The target is a nucleotidyltransferase domain-containing protein from an unclassified Halogeometricum.

Target sequence: MTGKSGKSPEEIAEITGGDIEEIRAAFESVRIIRAPENTDTEDIATHVRSIAARNDLTLDKVIVYGSVARQEATSESDVDLVVVSADFVDVGFHERAGGIYWEWDTDRYPVPDLIALTPEEFEQRRMREGDVVQIAAQQGLHF

Starting nanobody, numbered sequentially along the chain: EVQLVESGGGLVQAGGSLRLSCVASGITVELSYLAWYRQPPGNERDWVATIIRELIFYADSVKGRFTVSRDNAKNTLYLQMNSLEPEDTATYYCWDMQRDIWGQGTLVTVSS

In silico complex, binder last:
């Protein structure tokens, strides 16, 4: 993700003759001044479920995994999610999460990265050695 | 349209090396959760390695012999296979875990 101006701290330092460390600190201060994204996993799960409800989806499982679940998220981290619903049966993979992406509150929460599965797909993939869904099921926060 | 194309398979003698490629289109390899699996003749697919961003995991049977890497400029995932054994004979597949898309596979045959 590039800066808003399209100029890096390094470029600005070269142009102005300014101190690179002070310029980098100013870039970090701008990020801090903006309200930080909410990385509370329970609030994120509630947000997902409220969107699902408005879209007539019943979510059997919501799993938050990755850096947000490990409390290692940065301001540029996505929130990694597995959502499971029987309502996805006979729904094409690309069409399952559309409402969740579309209604996501990007002003308040990190950008979501969703894997949307039927219960049968979830059981198959959580048992598959090497599958990210296995990692999510074992190490993620279940809501 | 998302597509994964494996290549680099072939016949190699035991102890030899091969480098497999998985060229992606419609996705960005650097941002994707990808894996290598292999299917020995007449058997189920076995996990080989998984790459999730900067994290790489290997099956015990290949640790120390196989290495996963990426070339982001070529949008390609690699599997470097060294010290090959006849038991490594299989069709090797790359898999996009987020989109559940598999490549068509590339055959590796290791002769004794």
């Amino acid at each position: 993700m590039t800066g808003k101006s399209g100029k890096s701290p390094e470029e600005i330092a070269e142009i102005t003759g300014g101190d690179i460390e002070e310029i980098r600190a100013a870039f970090e201060s701008v990020r801090i001044i903006r309200a930080p994204e909410n990385t509370d996993t329970e609030d994120i799960a509630t947000h997902v479920r409220s969107i699902a409800a408005r879209n007539d989806l019943t979510l059997d499982k919501v799993i938050v995994y990755g850096s947000v679940a490990r409390q290692e998220a940065t301001s540029e981290s996505d929130v990694d999610l597995v959502v499971v619903s029987a309502d996805f049966v006979d729904v094409g993979f690309h069409e399952r999460a559309g409402g969740i992406y579309w209604e996501w509150d990007t002003d308040r929460y990190p950008v979501p990265d969703l894997i949307a599965l039927t219960p049968e797909e979830f059981e198959q993939r959580r048992m598959r050695e090497g599958d990210v869904v296995q990692i999510a099921a074992q190490q993620g926060l279940h809501f | 349209e998302v597509q994964l194309v494996e290549s680099g398979g072939g016949l190699v003698q035991a102890g030899g090396s091969l480098r497999l490629s998985c060229v992606a289109s419609g996705i960005t390899v650097e941002l994707s959760y990808l894996a290598w699996y292999r299917q020995p003749p007449g058997n189920e697919r076995d996990w080989v390695a998984t790459i999730i961003r900067e994290l790489i995991f290997y099956a015990d049977s290949v640790k120390g012999r196989f290495t996963v890497s990426r070339d982001n400029a070529k949008n390609t995932l690699y599997l470097q296979m060294n010290s090959l054994e006849p038991e490594d004979t299989a069709t090797y597949y790359c898999w996009d875990m987020q989109r559940d898309i598999w490549g068509q596979g590339t055959l590796v045959t290791v002769s004794s």

No binding has been measured; all structures and outcomes described here are computed predictions.

The first step changes binder methionine 97 to lysine, in CDR3, and would seem to leave predicted affinity far lower. Met97 rests against target Asp131 and Val132, and its backbone hydrogen-bonds to target Arg125. The lysine variant cannot be placed reliably, perhaps because this snug site tolerates a charge poorly.

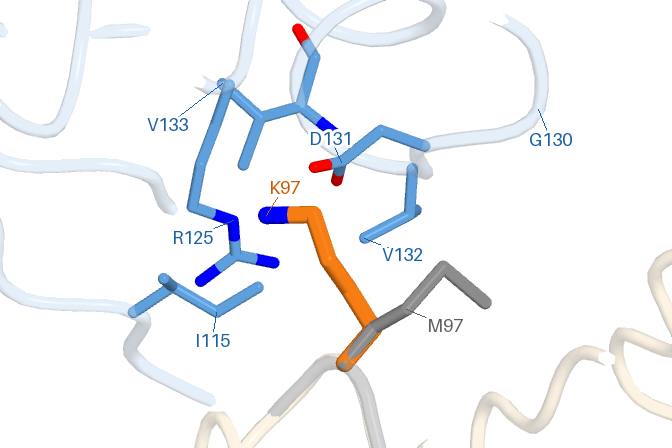
Methionine 97 to lysine, with the old side chain gray, the new one orange, and target residues including Arg125, Asp131 and Val132 blue. Throughout, dashed lines are the polar contacts of just the one model drawn; the text counts only contacts that most of the models share.

Changing tyrosine 33 to glycine, in CDR1, is predicted to be highly unfavorable for binding. Tyr33 lies against target Tyr65 and Val132 and hydrogen-bonds to Asp80. Glycine has no side chain to make these contacts, which plausibly explains why no dependable complex emerges.

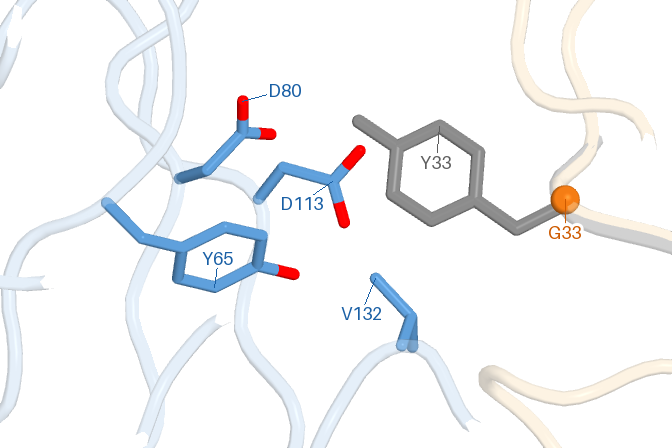
Tyrosine 33 to glycine, beside target Tyr65, Asp80 and Val132.

A binder combining threonine 50 to histidine, in CDR2, with methionine 97 to glutamate is a much weaker predicted hit than the starting design. The small Thr50 hydrogen-bonds to the backbone of target Gly130. Histidine may crowd that backbone and glutamate may repel target Asp131, but the variant's placement is uncertain and the effects cannot be separated.

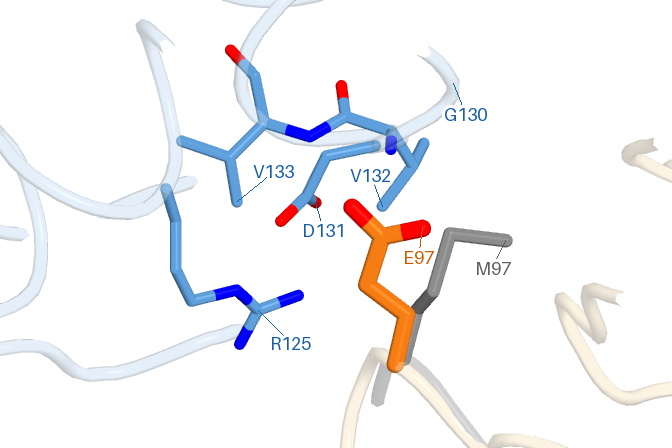
Methionine 97 to glutamate, near target Arg125, Gly130 and Asp131.

Relative to the starting design, methionine 97 to aspartate alone greatly weakens the modelled association. Methionine's fit against target Asp131 and Val132 again gives way to an uncertain arrangement. Since both charges fare badly, the site appears to prefer a nonpolar side chain.

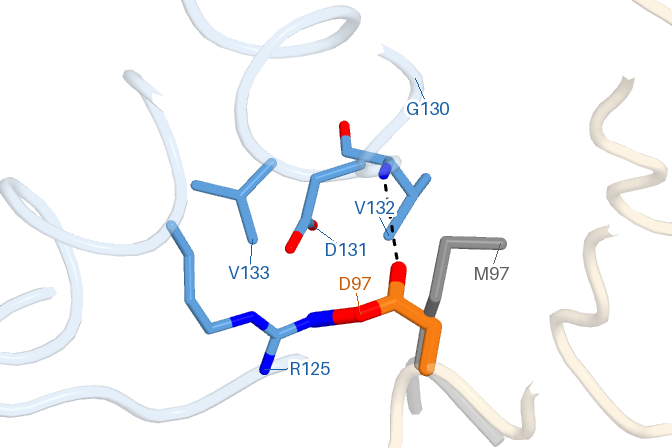
Methionine 97 to aspartate, near target Arg125, Asp131 and Val132.

The calculations indicate that arginine 99 to tyrosine, in CDR3, disfavors complex formation. Arg99 only grazes target Phe93, whereas tyrosine settles against target His94, and binder Arg53 gains a salt bridge to target Asp113. These apparent gains do not explain the result.

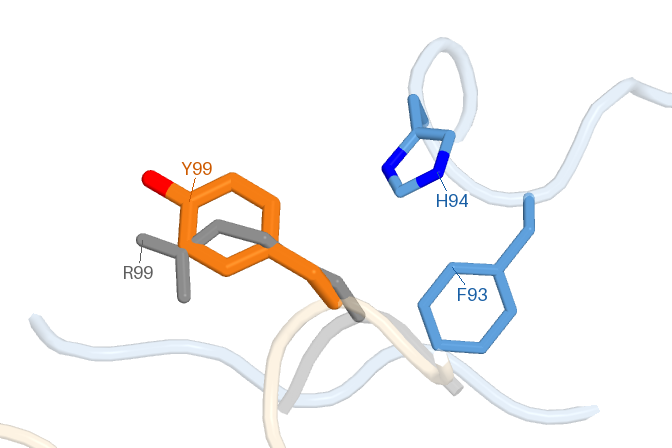
Arginine 99 to tyrosine, with target Phe93 and His94.

It would seem that phenylalanine 57 to tyrosine, in CDR2, leaves predicted affinity higher. Phenylalanine scarcely reaches target Ile135, while tyrosine packs against it, and binder Arg53 adds salt bridges to target Asp78 and Asp113. The hydroxylated ring may seat the loop better against both nonpolar and acidic surfaces. Tyr57 is carried forward.

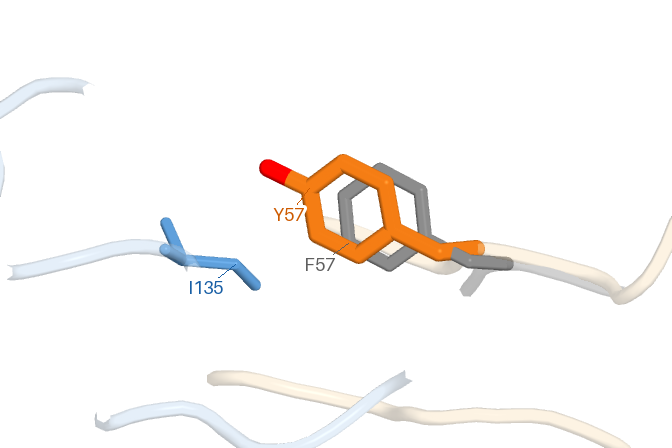
Phenylalanine 57 to tyrosine, beside target Ile135.

Changing glycine 26 to isoleucine, in CDR1, is computed to be strongly unfavorable for binding. Gly26 brushes target Glu14; isoleucine makes no lasting contact, and the nanobody shifts on the target. A branched residue may restrict a backbone conformation that glycine permits.

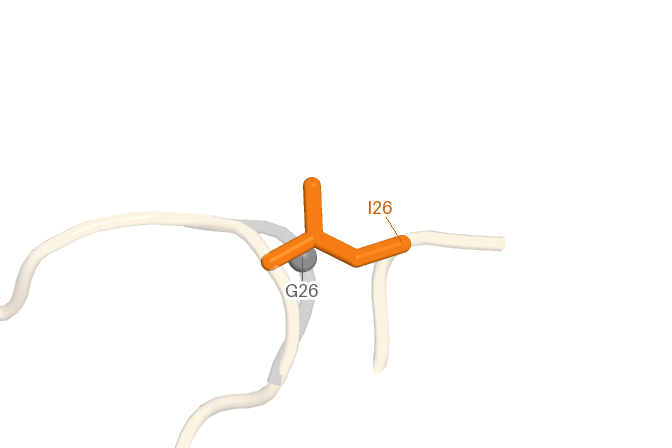
Glycine 26 to isoleucine, with no target residue close enough to draw.

With isoleucine 27 to glutamine and threonine 28 to histidine, both in CDR1, the binder is a stronger predicted hit than the best design so far. Ile27 has only a marginal contact with target Glu14, and neither Thr28 nor the new residues engage the target steadily. Binder Gln98 also loses its hydrogen bond to target Asp113, so the contacts leave the gain unexplained. Both substitutions are retained, their separate contributions unknown.

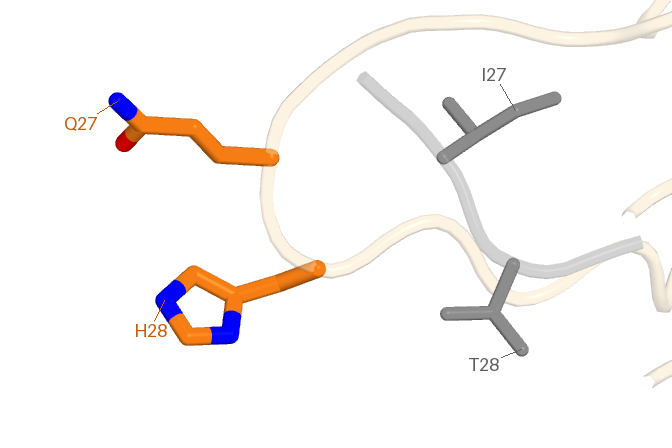
Isoleucine 27 to glutamine and threonine 28 to histidine, with no target residue near enough to show.

Relative to this new design, tryptophan 95 to phenylalanine, in CDR3, weakens the predicted association. The broad indole covers target Arg125, Arg128 and Asp131, which the smaller ring merely skims. Binder Tyr33 also stops packing against target Tyr65. These losses seem to outweigh the recovered hydrogen bond from binder Gln98 to target Asp113.

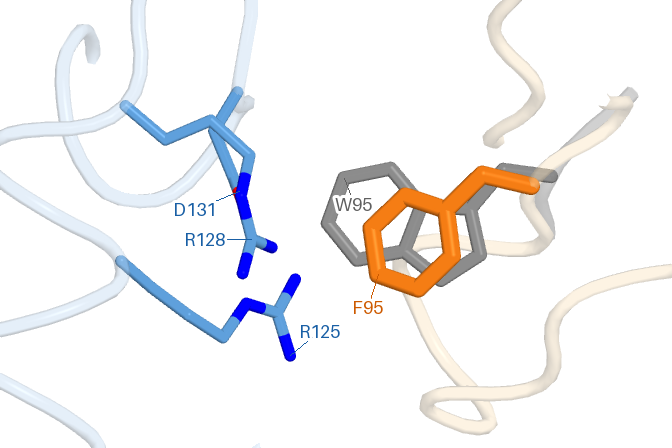
Tryptophan 95 to phenylalanine, with target Arg125, Arg128 and Asp131.

The calculations indicate that aspartate 100 to glycine with isoleucine 101 to threonine, in CDR3, strongly disfavors complex formation. Asp100 leans on target Phe93, while Ile101 has no persistent target contact. The variant finds no convincing placement; lost packing or a loosened loop could be responsible.

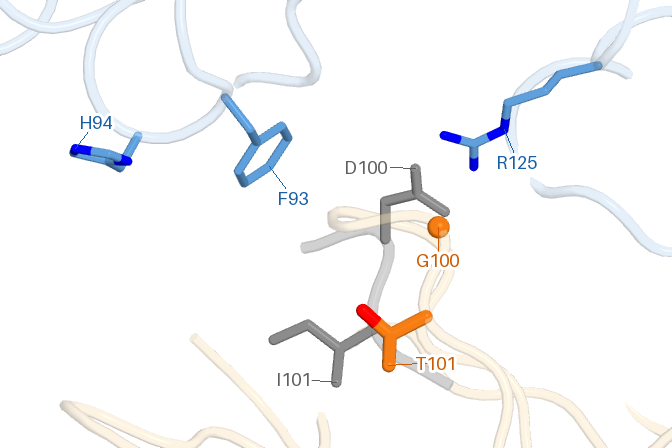
Aspartate 100 to glycine and isoleucine 101 to threonine, near target Phe93, His94 and Arg125.

Together, tyrosine 33 to isoleucine and threonine 50 to isoleucine would seem to leave predicted affinity far lower. Isoleucine side chains cannot supply the former hydrogen bonds to target Asp80 and Gly130. The nanobody docks differently, with Ile33 against target Phe27 and Ile50 just reaching target Ile12, Ile15 and Thr16. Neither substitution can be blamed individually.

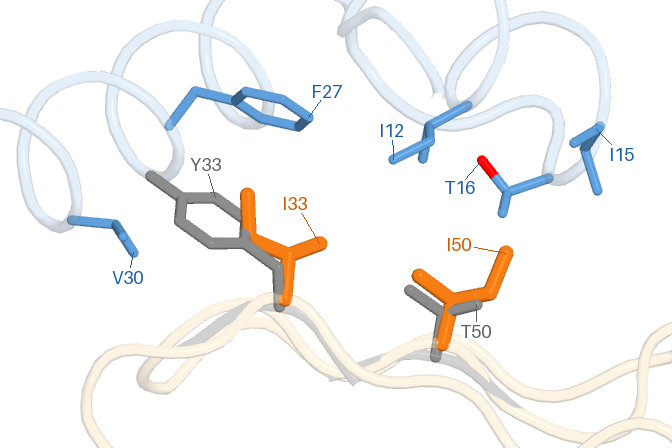
Tyrosine 33 to isoleucine and threonine 50 to isoleucine, with target Ile12, Ile15, Thr16 and Phe27.

Changing glutamine 98 to valine, in CDR3, is expected to be unfavorable for binding. Both residues contact target Ile115, but binder Tyr33 loses its packing against target Tyr65. A long polar side chain may suit this position, near the acidic target Asp113, better than a short branched one.

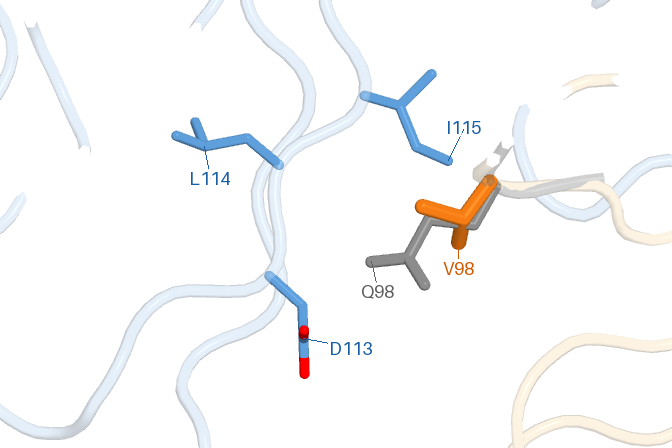
Glutamine 98 to valine, beside target Asp113, Leu114 and Ile115.

A binder bearing glutamine 98 to tryptophan and aspartate 100 to methionine is a far weaker predicted hit than the best design so far. The original residues rest on target Ile115 and Phe93, respectively, whereas the variant has no trustworthy docking geometry. Added bulk at either position may prevent CDR3 from settling.

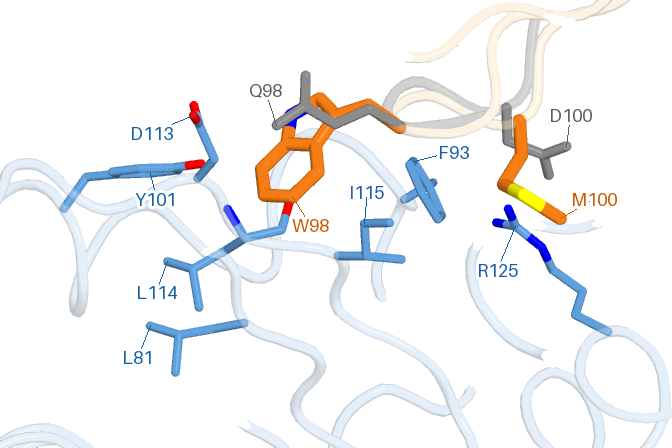
Glutamine 98 to tryptophan and aspartate 100 to methionine, with target Phe93, Tyr101, Asp113 and Ile115.

Relative to the best design so far, tyrosine 33 to histidine strengthens the modelled association. Histidine preserves the packing against target Tyr65 and Val132 but hydrogen-bonds to Tyr65 instead of Asp80, and binder Gln98 regains its hydrogen bond to target Asp113. Alongside the glycine and isoleucine variants, this suggests that a polar ring matters more than the particular bond to Asp80. His33 is kept.

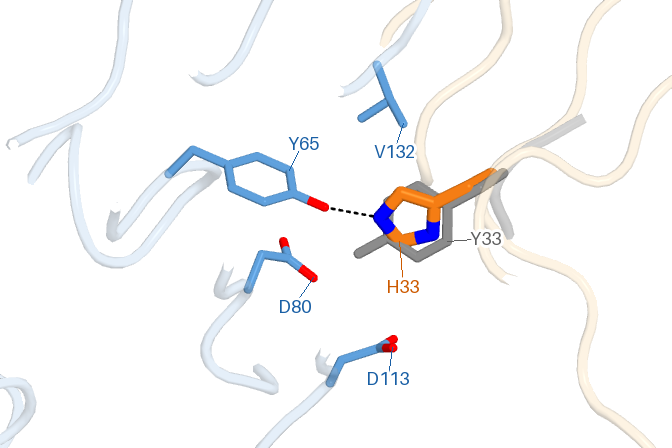
Tyrosine 33 to histidine, with target Tyr65, Asp80 and Val132.

By calculation, arginine 53 to threonine, in CDR2, disfavors complex formation. Arg53 forms salt bridges with target Asp78, Asp80 and Asp113. Threonine, short and neutral, hardly reaches Asp80 and probably leaves this acidic cluster without a countercharge.

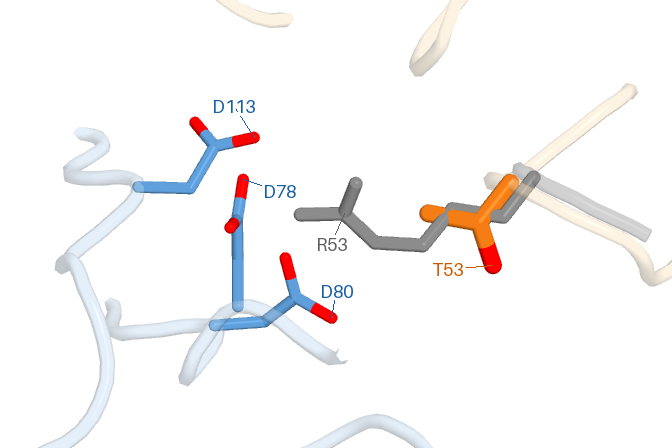
Arginine 53 to threonine, facing target Asp78, Asp80 and Asp113.

It would seem that arginine 53 to tyrosine leaves predicted affinity lower. Tyrosine lies against target Asp80 and hydrogen-bonds to it and Asp113, but the salt bridges disappear, as does the packing of binder His33 against target Tyr65. Hydrogen bonding apparently cannot replace positive charge here.

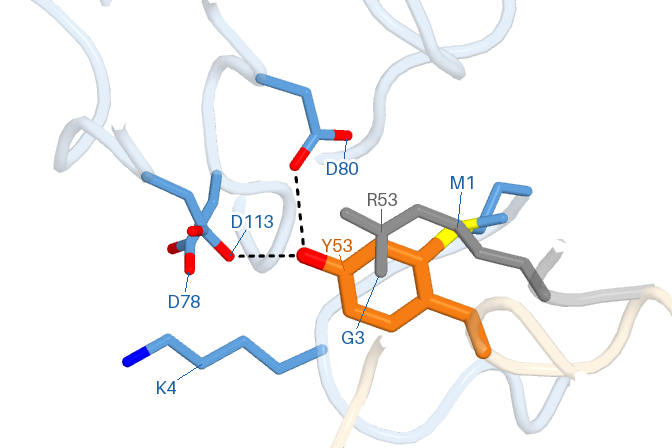
Arginine 53 to tyrosine, with target residues including Lys4, Asp78, Asp80 and Asp113.

Changing glutamine 98 to arginine is predicted to be roughly neutral for binding. Arginine maintains contact with target Ile115 and replaces the hydrogen bond to Asp113 with packing and a salt bridge. The charge may add little because binder Arg53 already pairs with that aspartate. Gln98 stays.

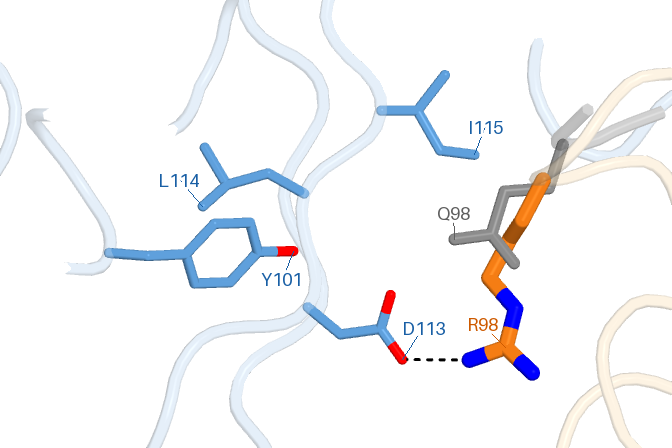
Glutamine 98 to arginine, near target Tyr101, Asp113 and Ile115.

With methionine 97 to leucine and glutamine 98 to arginine, the binder is a much weaker predicted hit than the best design so far. Leucine reproduces methionine's contacts with target Arg125, Asp131 and Val132, and arginine behaves as before. Elsewhere, binder Arg53 gains packing against target Asp78, but binder Glu30 approaches the like-charged target Asp113. Binder His33 also loses its packing against target Tyr65, and binder Tyr37 its hydrogen bond to the target Asp131 backbone. Because Arg98 alone is about neutral, leucine or the combination is implicated, perhaps because leucine's branching disturbs the surrounding fit.

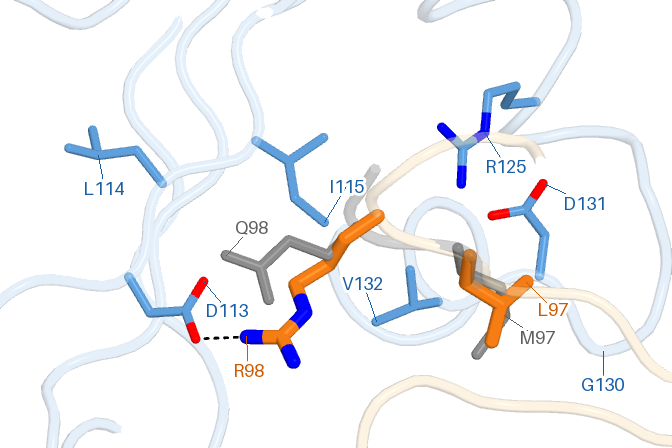
Methionine 97 to leucine and glutamine 98 to arginine, with target Asp113, Ile115, Arg125, Asp131 and Val132.

The best design overall carries Gln27, His28, His33 and Tyr57. Its interface is confidently modelled, and it is predicted to bind far better than the starting nanobody.

Final sequence: EVQLVESGGGLVQAGGSLRLSCVASGQHVELSHLAWYRQPPGNERDWVATIIRELIYYADSVKGRFTVSRDNAKNTLYLQMNSLEPEDTATYYCWDMQRDIWGQGTLVTVSS

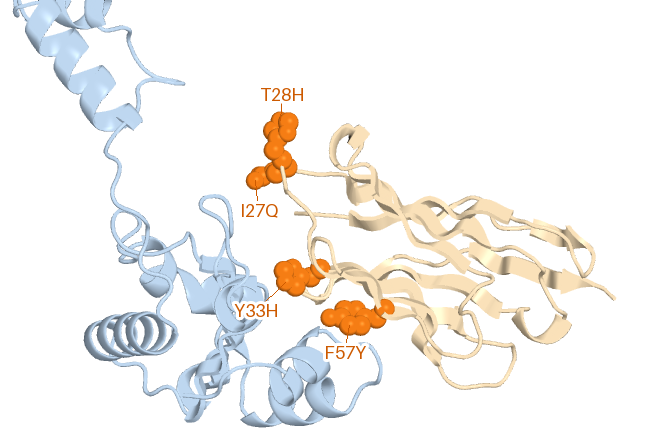
The whole final complex, with the target pale blue, the binder pale orange, and side chains that differ from the start as orange spheres.

For this target, the predictions favor a binder with a positive charge at position 53, facing target Asp78, Asp80 and Asp113, and a polar ring at 33, preferably histidine, against target Tyr65 and Val132. They also favor a broad tryptophan at 95 and a flexible, uncharged methionine at 97 along the target stretch from Arg125 to Val132, tyrosine at 57 against target Ile135, and a long polar residue at 98 beside target Asp113 and Ile115. Binder Gln27 and His28 are preferred as a pair, for unclear reasons.

Supporting contacts, not tested individually, come from binder Tyr37, Trp47 and Thr50 on the target loop from Arg128 to Asp131, binder Ile52 on target Val132 and Ile135, binder Glu54 with target Arg70, and binder Asp100 on target Phe93. Within the binder, the predictions argue against charge at 97, loss of charge at 53, removal of the ring at 33, a smaller ring at 95, isoleucine at 26, valine at 98 and tyrosine at 99, and they suggest caution even with leucine at 97.